Substitutions in a nanobody designed against the protease Prp

The target was the ribosomal processing cysteine protease Prp from Bacillales.

Target sequence: MVTVTVKRNERNGIEEITISGHAHAGKHGSDIVCAAVSAVSLGTINSADLLLGSNPNVQFAEREGGYIHWKVGDCPDPLISEKQQLLAESLVISLFMIAETNGKYVSIQDPKWQGGV

Starting nanobody, numbered sequentially along the chain: QVQLVESGGGLVQAGGSLRLSCAASRYDPPAQHRAWFRRAPGKEREFVAAINLADDKPYYADSVKGRFTISRDHAKNTVSLQMNSLRPEDTAVYYCAISYLARPSTPAENYHYWGQGTRVTVSA

Here is the predicted structure of the unmutated complex.
Amino acid sequence: MVTVTVKRNERNGIEEITISGHAHAGKHGSDIVCAAVSAVSLGTINSADLLLGSNPNVQFAEREGGYIHWKVGDCPDPLISEKQQLLAESLVISLFMIAETNGKYVSIQDPKWQGGV
Amino acid sequence: QVQLVESGGGLVQAGGSLRLSCAASRYDPPAQHRAWFRRAPGKEREFVAAINLADDKPYYADSVKGRFTISRDHAKNTVSLQMNSLRPEDTAVYYCAISYLARPSTPAENYHYWGQGTRVTVSA
Repeated sequence: MVTVTVKRNERNGIEEITISGHAHAGKHGSDIVCAAVSAVSLGTINSADLLLGSNPNVQFAEREGGYIHWKVGDCPDPLISEKQQLLAESLVISLFMIAETNGKYVSIQDPKWQGGV
Repeated sequence: QVQLVESGGGLVQAGGSLRLSCAASRYDPPAQHRAWFRRAPGKEREFVAAINLADDKPYYADSVKGRFTISRDHAKNTVSLQMNSLRPEDTAVYYCAISYLARPSTPAENYHYWGQGTRVTVSA
């Protein structure tokens, strides 16, 4: 199972997104789900770097397999900070869409999400 | 998980040539760059060459430009480093590495997974 954890601050801004684990659903389902999660996650992290010039604080850990830890930046410029949040929220929404059709393989843990989960 | 296996290291006389190879298991998530770094005794790792996996465009450290060529075999998922006109200062352990960042990068901290290395010794 792929587990997505969203940590938010007291103003409900996204601080961290952690994506870990593997889909253990057998050959036909696991590669597609992992590929989809990886594509939206890396695409968003790279978009934050290329479009905003923000230095992405991202870690990949080989010890536990599929691991992405993105600390969404704390930028003093409020316009850049707002755009970083938009990209992070877009990623969370994309991951929810993948989880809705792949609930055996993806779990989203975002207890402070305001969109009804 | 990704596994990177370097091969082709050895002993060669100055002015000679050597070809390094880096085989990868499948990428999950997909890597954006594959690179060679090297570490000489008593020195820090330094960038040698990289190839962008989306468009096969290479880039090189100034110290090896014109002498080394990085290339990719799509069928075998391997990247090779052809090293010509070798010098004693090219003596090092050579490491294959991958980056998940789309931006071209030469600092080692922007590379996220590393092979075990292969030793190259260039005798005078």

All structures and all changes in binding described here were computed, not measured.

In the first mutant, the binder was changed by His112→Ala in CDR3, and the predicted result was enhanced binding. Both side chains rested against target Phe60, but with alanine the binder settled into a different position. Binder Tyr113 moved its packing from target Glu62 to Glu64 and Gly65, while binder Pro29 and Ala102 stopped packing against target Leu42 and Asn46, respectively. The smaller residue may have allowed a better fit around Phe60. This mutant became the reference, the design on which further substitutions were made and judged.

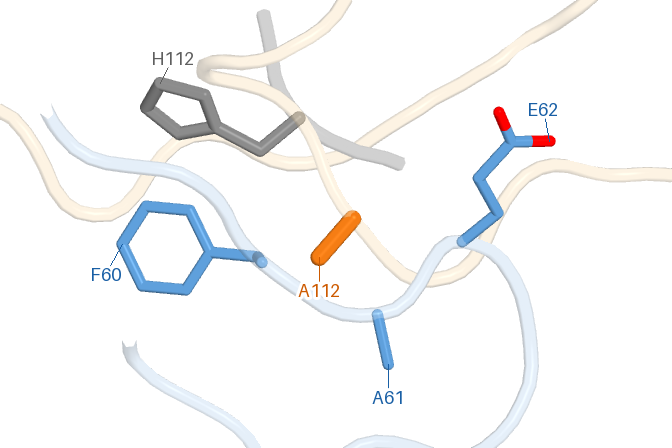
His112→Ala beside target Phe60, Ala61 and Glu62, with the old side chain in gray, the new one in orange and target residues in blue. Only one of the repeated predictions is pictured each time, with dashes for its possible hydrogen bonds; the text goes by what most predictions agree on, which may be fewer bonds.

Tyr100→Leu, also in CDR3, presumably made the binder inferior to the reference. Leucine kept the tyrosine's contacts with target Leu42 and Phe60 and its backbone hydrogen bond to target Asn46, although binder Tyr113 drew away from target Glu64 and Gly65. A broad aromatic ring may cover these two hydrophobic residues better than a branched aliphatic chain does. Tyrosine was retained.

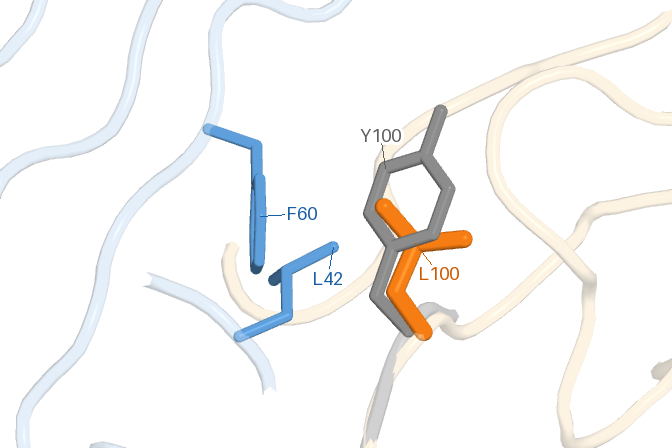
Tyr100→Leu with target Leu42 and Phe60.

Together, Tyr100→Val and Glu109→Leu left the modelled hold on the target far looser than that of the reference. Valine still reached the same target residues as tyrosine. Further along CDR3, Leu109 lost the backbone hydrogen bond that glutamate had made with target Phe60 and only grazed that strand, and binder Tyr113 lost its packing against target Glu64. Either the small side chain at 100 or the loosened strand contact could have been responsible, and neither substitution was kept.

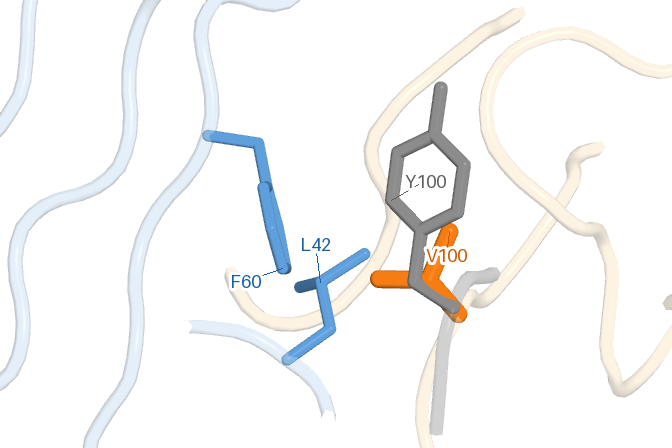
Tyr100→Val with target Leu42 and Phe60.

There was reason to expect that Ala102→Leu with Tyr113→Ser made binding stronger. Leu102 preserved alanine's backbone hydrogen bond to target Asn46 and its contact with Leu50, and also packed against Asn46. Next to it, binder Arg103 gained packing against Asp49 of the same target helix. Ser113 gave up the tyrosine's backbone hydrogen bond to target Glu62 and its contacts with Glu64 and Gly65. Fuller coverage of the helix by leucine is a plausible source of the gain, although the substitutions were not tested apart. Both entered the reference.

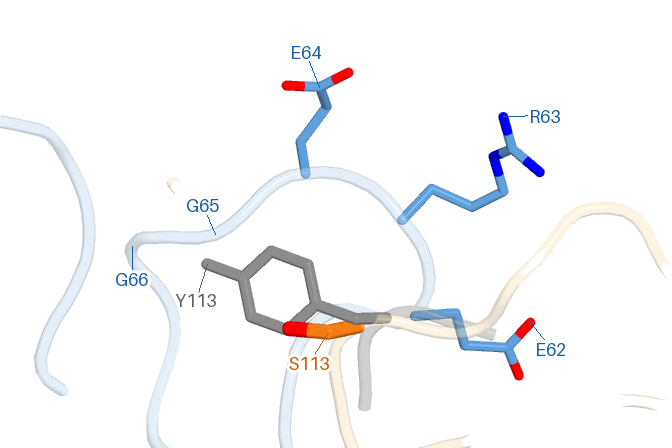
Tyr113→Ser beside the target segment from Glu62 to Gly66.

The mutant carrying Tyr100→Met and Tyr111→Leu showed much poorer predicted binding. Methionine held on to target Asn46 and Phe60 but not Leu42, and Leu111 lost the tyrosine's faint contact with Phe60. The binder shifted, gaining contacts with target Asn55 and Pro56 while losing the salt bridge from its framework Arg45 to target Glu62 and the packing of its Leu101 against target Val58. The result again fitted a preference for a ring at 100, though the change at 111 may have contributed. The pair was dropped.

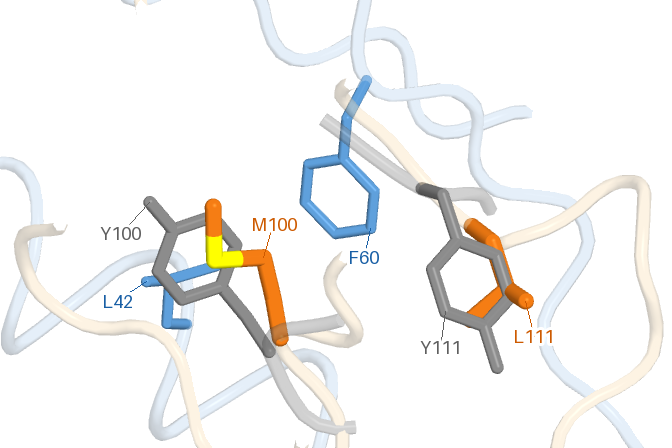
Tyr100→Met and Tyr111→Leu with target Leu42 and Phe60.

The binder was next changed by Asn110→Tyr in CDR3, with no net effect on computed binding. Where asparagine had only brushed the target, tyrosine formed a hydrogen bond to the backbone of target Pro56 and lay against Val58, and binder Arg103 gained a hydrogen bond to target Asn55. However, binder Tyr100, Leu101 and Arg103 lost packing against target Phe60, Val58 and Asp49, respectively. Gains and losses apparently cancelled, and the reference stood.

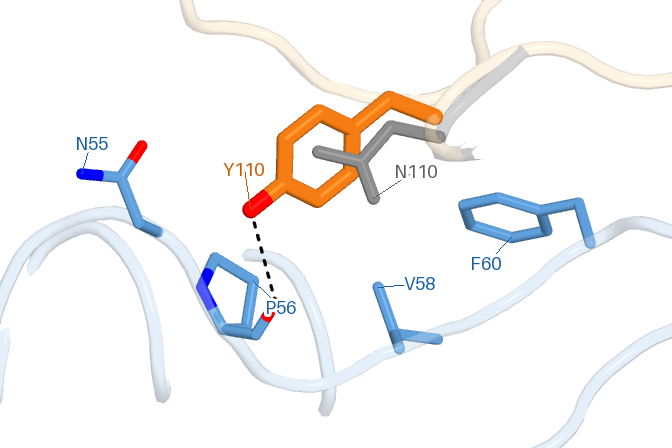
Asn110→Tyr with target Asn55, Pro56, Val58 and Phe60.

Arg26→Tyr in CDR1 presumably put the binder on par with the reference. Neither residue made lasting contact with the target, which probably explains why a positive charge could be traded for an aromatic ring. Arginine stayed.

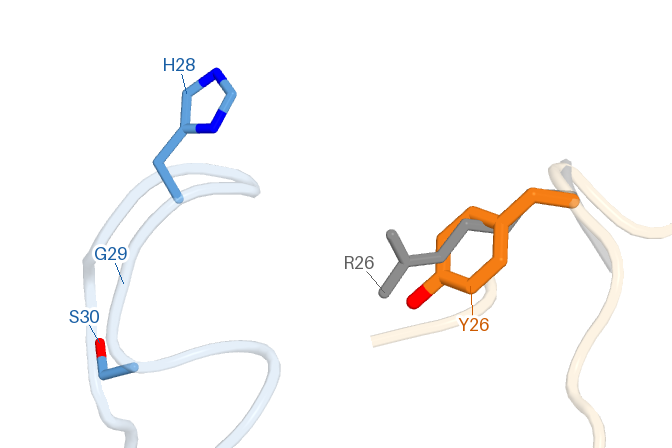
Arg26→Tyr with target His28, Gly29 and Ser30.

Glu109→Asn left the predicted hold on the target as it was. In this reference, glutamate lay against target Gln59, whereas the shorter, neutral asparagine only skimmed the strand from Val58 to Phe60. Binder Leu101 also lost touch with target Val58. Neither those contacts nor the negative charge seemed essential, and the substitution was not adopted.

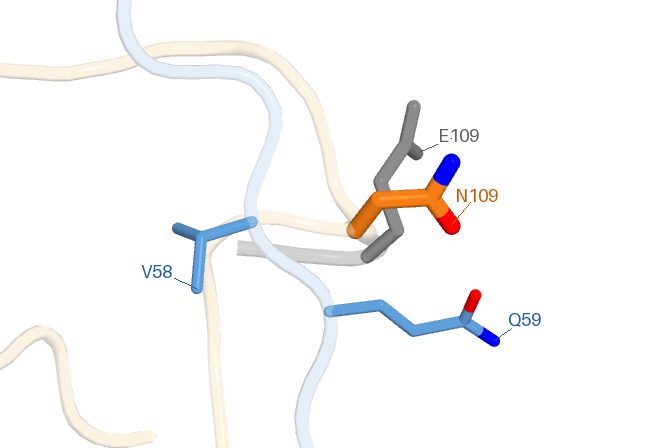
Glu109→Asn with target Val58 and Gln59.

Ser113→Ala was expected to make binding neither stronger nor weaker. Serine had scarcely met target Ala61 and Glu62, while alanine formed a hydrogen bond between its backbone and that of Glu62. Elsewhere, binder Arg103 lost its packing against target Asp49. The new bond may have been worth little, or may have been offset by that loss. The reference kept serine.

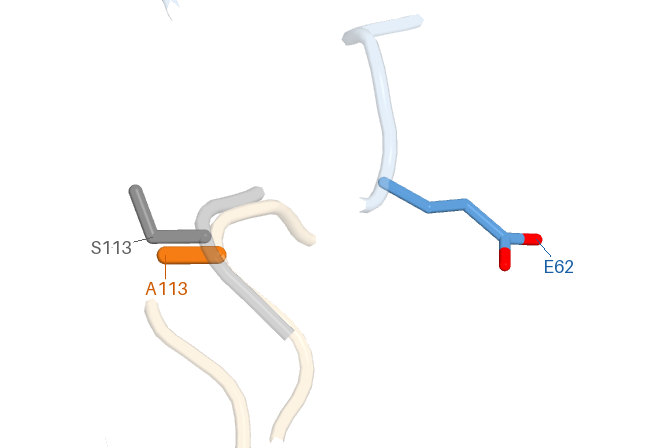
Ser113→Ala with target Glu62.

The Arg103→His mutant showed poorer binding in the prediction. This CDR3 arginine had formed a salt bridge with target Asp49 and a hydrogen bond to its backbone, while lying across Asp49 and Leu50. Histidine kept the packing and made a hydrogen bond to Asp49, but the salt bridge vanished, as did the contact of binder Pro30 with target Leu42. Being shorter and mostly uncharged at neutral pH, histidine was probably a weaker partner for the carboxylate. Arginine was retained.

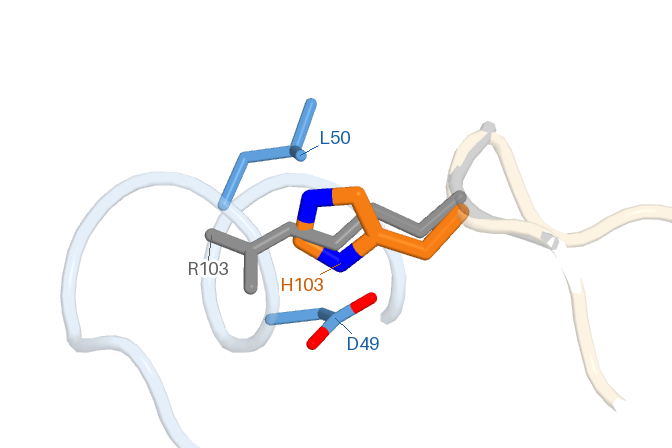
Arg103→His with target Asp49 and Leu50.

When the binder was changed by Leu101→Val in CDR3, a severe impairment of predicted binding followed. Leucine had spanned target Pro56 and Val58, while valine reached only Pro56. That lost contact does not explain the size of the effect, since the Asn110→Tyr and Glu109→Asn mutants had shed it without penalty. Valine, shorter and branched next to the backbone, may have filled the site less well or strained the loop. Leucine remained.

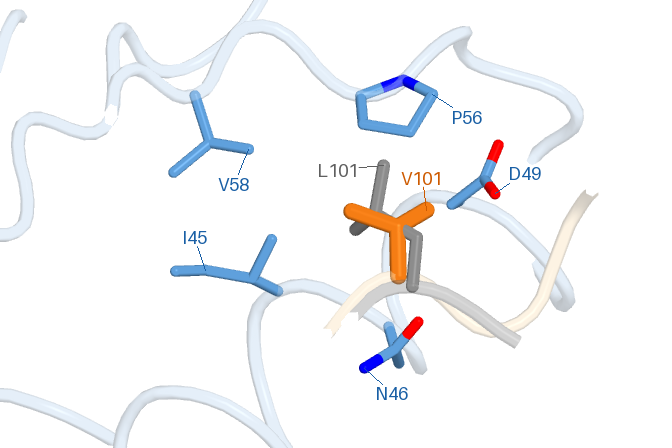
Leu101→Val among target Ile45, Asn46, Asp49, Pro56 and Val58.

In terms of binding, Glu109→Thr with Ser113→Arg presumably left the binder level with the reference. Threonine exchanged the glutamate's packing against target Gln59 for a hydrogen bond between its backbone and that of Phe60. Arginine, despite its length, made only glancing contact with target Glu64 and Gly65, much as serine had with Ala61 and Glu62. Both positions appeared tolerant of different polar side chains, and neither substitution was carried forward.

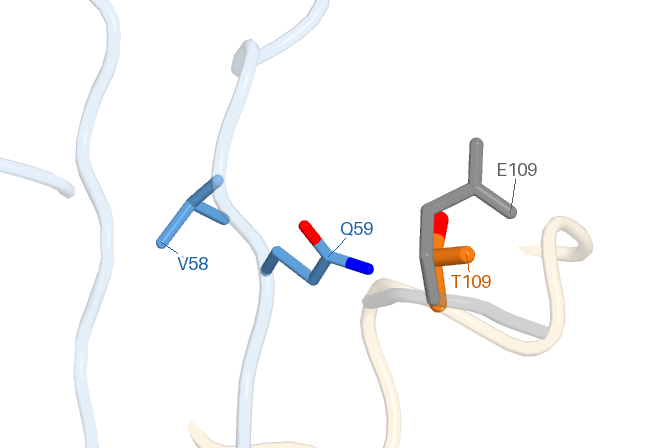
Glu109→Thr with target Val58 and Gln59.

Asn110→Val left the modelled grip on the target unaltered. Valine packed against target Val58, which asparagine had hardly touched, but binder Leu101 lost its own contact with that residue and binder Arg103 its packing against target Asp49. As with tyrosine here, contact seemed to be redistributed rather than added. The reference kept asparagine.

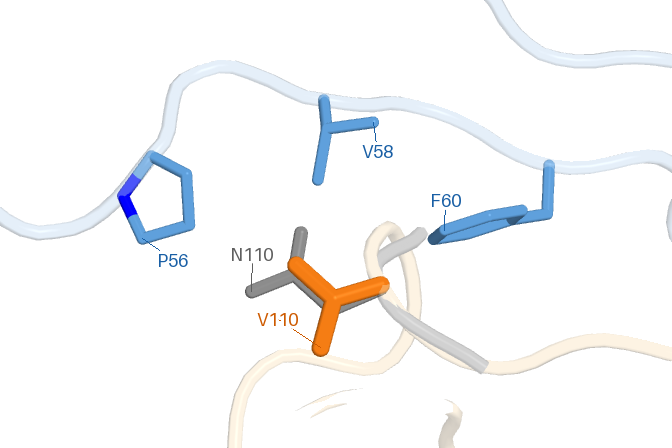
Asn110→Val with target Pro56, Val58 and Phe60.

There was reason to expect that Leu101→Tyr with Ala112→Tyr made binding much weaker. Tyr101 left target Pro56 and Val58 for Ile45, Asp49 and Phe60, while Tyr112 touched target Glu62 as well as Phe60. The binder moved, and its framework residues Arg45 and Trp114 lost, respectively, their salt bridge and their packing with target Glu62. One or both rings were probably too bulky for the original fit, a reading consistent with the earlier advantage of alanine over histidine at 112. Both were discarded.

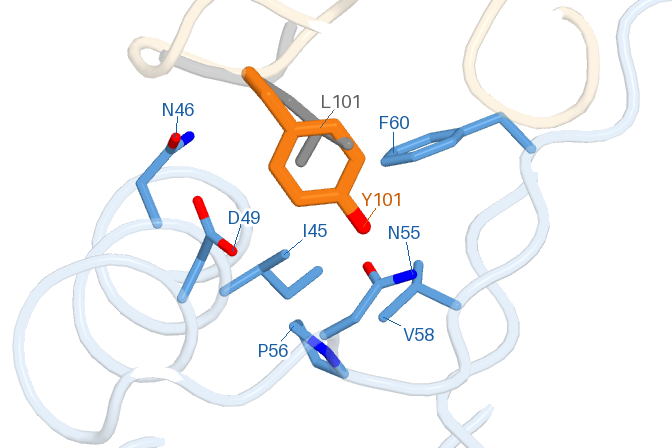
Leu101→Tyr among target residues including Ile45, Asp49, Pro56, Val58 and Phe60.

The Ser113→Asn mutant showed unchanged computed binding. Asparagine only brushed target Ala61, remaining as peripheral as serine had been. With serine, alanine, arginine and asparagine faring alike, the side chain at this position appeared to matter little. Serine stayed.

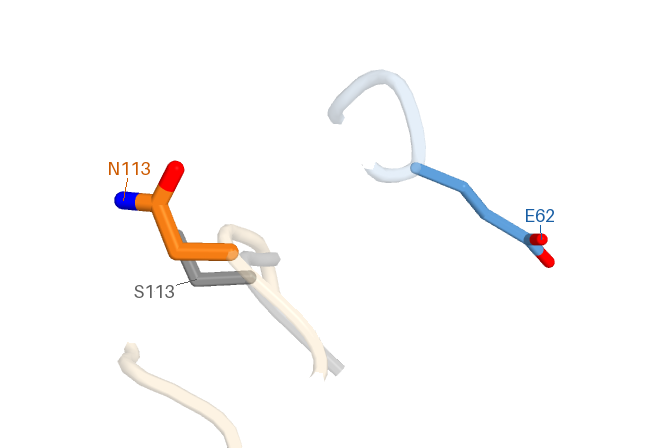
Ser113→Asn with target Glu62.

The binder was then changed by Leu102→Pro, and predicted binding was greatly impaired. Leucine had packed against target Asn46 and Leu50 and formed a backbone hydrogen bond to Asn46. The mutant could not be placed reliably on the target, so its contacts are unknown. Proline lacks a backbone amide hydrogen and restricts the chain's conformation, so it may have disrupted the bond that both alanine and leucine had supported. Leucine was retained.

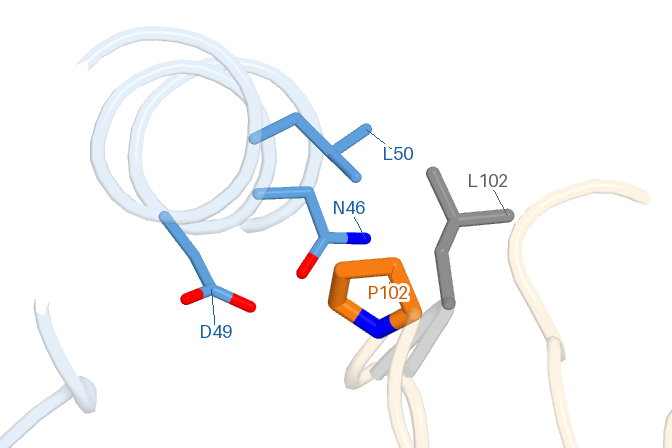
Leu102→Pro with target Asn46, Asp49 and Leu50.

Pro30→Phe in CDR1 presumably made the binder superior to the reference. Proline had touched only target Leu42. Phenylalanine kept that contact and extended along the target helix to Ala35, Ser38 and Ala39. Such small side chains tend to leave a shallow, largely nonpolar surface on a helix, which probably suited the flat ring. This mutant became the reference.

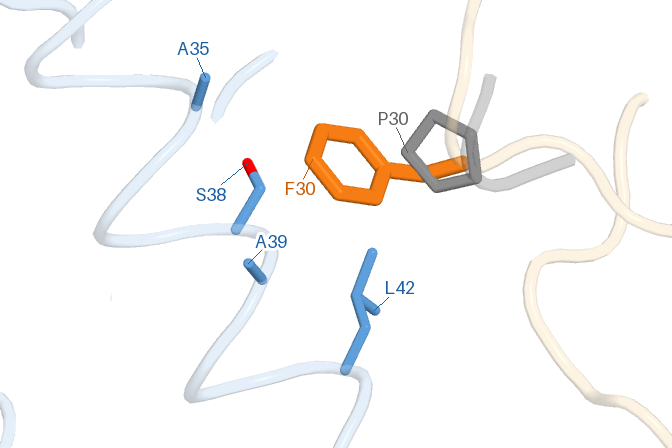
Pro30→Phe with target Ala35, Ser38, Ala39 and Leu42.

Arg26→Lys left the predicted hold on the target where it had been. Lysine preserved the positive charge and, like arginine and tyrosine before it, found no stable partner on the target. The substitution was not kept.

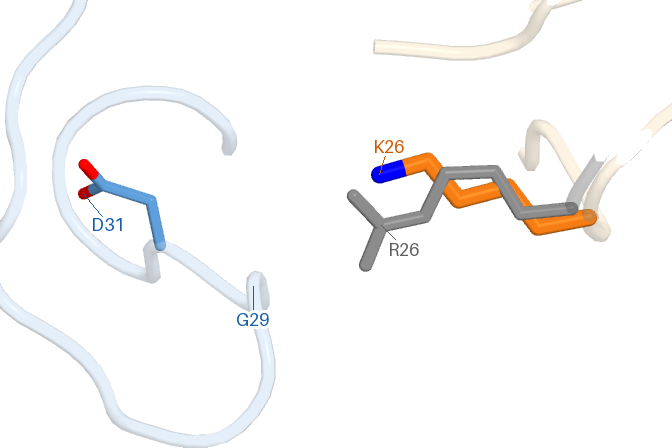
Arg26→Lys with target Gly29 and Asp31.

The best design of the series thus carried Pro30→Phe, Ala102→Leu, His112→Ala and Tyr113→Ser. It was predicted to bind far better than the starting nanobody, and its interface was modelled with confidence.

Final sequence: QVQLVESGGGLVQAGGSLRLSCAASRYDPFAQHRAWFRRAPGKEREFVAAINLADDKPYYADSVKGRFTISRDHAKNTVSLQMNSLRPEDTAVYYCAISYLLRPSTPAENYASWGQGTRVTVSA

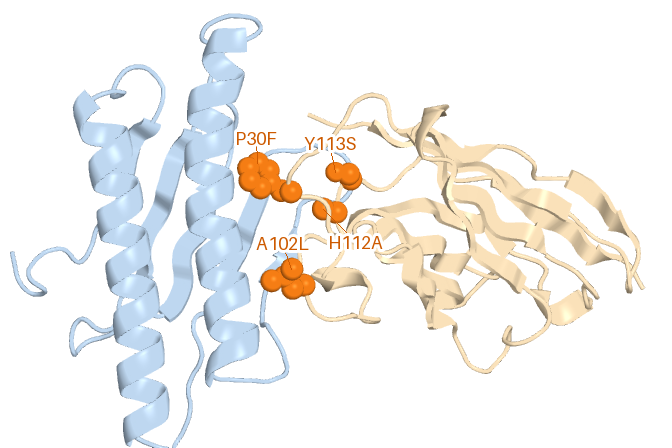
The whole final complex, with the target in pale blue, the binder in pale orange and the side chains that differ from the start as orange spheres.

The predictions favored a binder whose CDR3 residues 100 to 103 carried the interface. They favored tyrosine at 100, against target Leu42 and Phe60; leucine at 101, against target Pro56; leucine at 102, across target Asn46 and Leu50; and arginine at 103, paired with target Asp49. The backbone at binder positions 100 and 102 formed hydrogen bonds to target Asn46. Around this core, they favored an aromatic ring at binder position 30 to cover the target helix from Ala35 to Leu42, and a small residue at binder position 112 beside target Phe60, with the framework's Arg45 and Trp114 engaging target Glu62.

The binder substitutions to avoid, by the same predictions, were aliphatic replacements at 100, valine at 101, proline at 102, histidine in place of the charge at 103, and bulky rings at 101 and 112 together. Positions 26, 110 and 113 accepted varied side chains, as did 109 among the polar residues tried, and new contacts along this edge of the interface brought no predicted gain.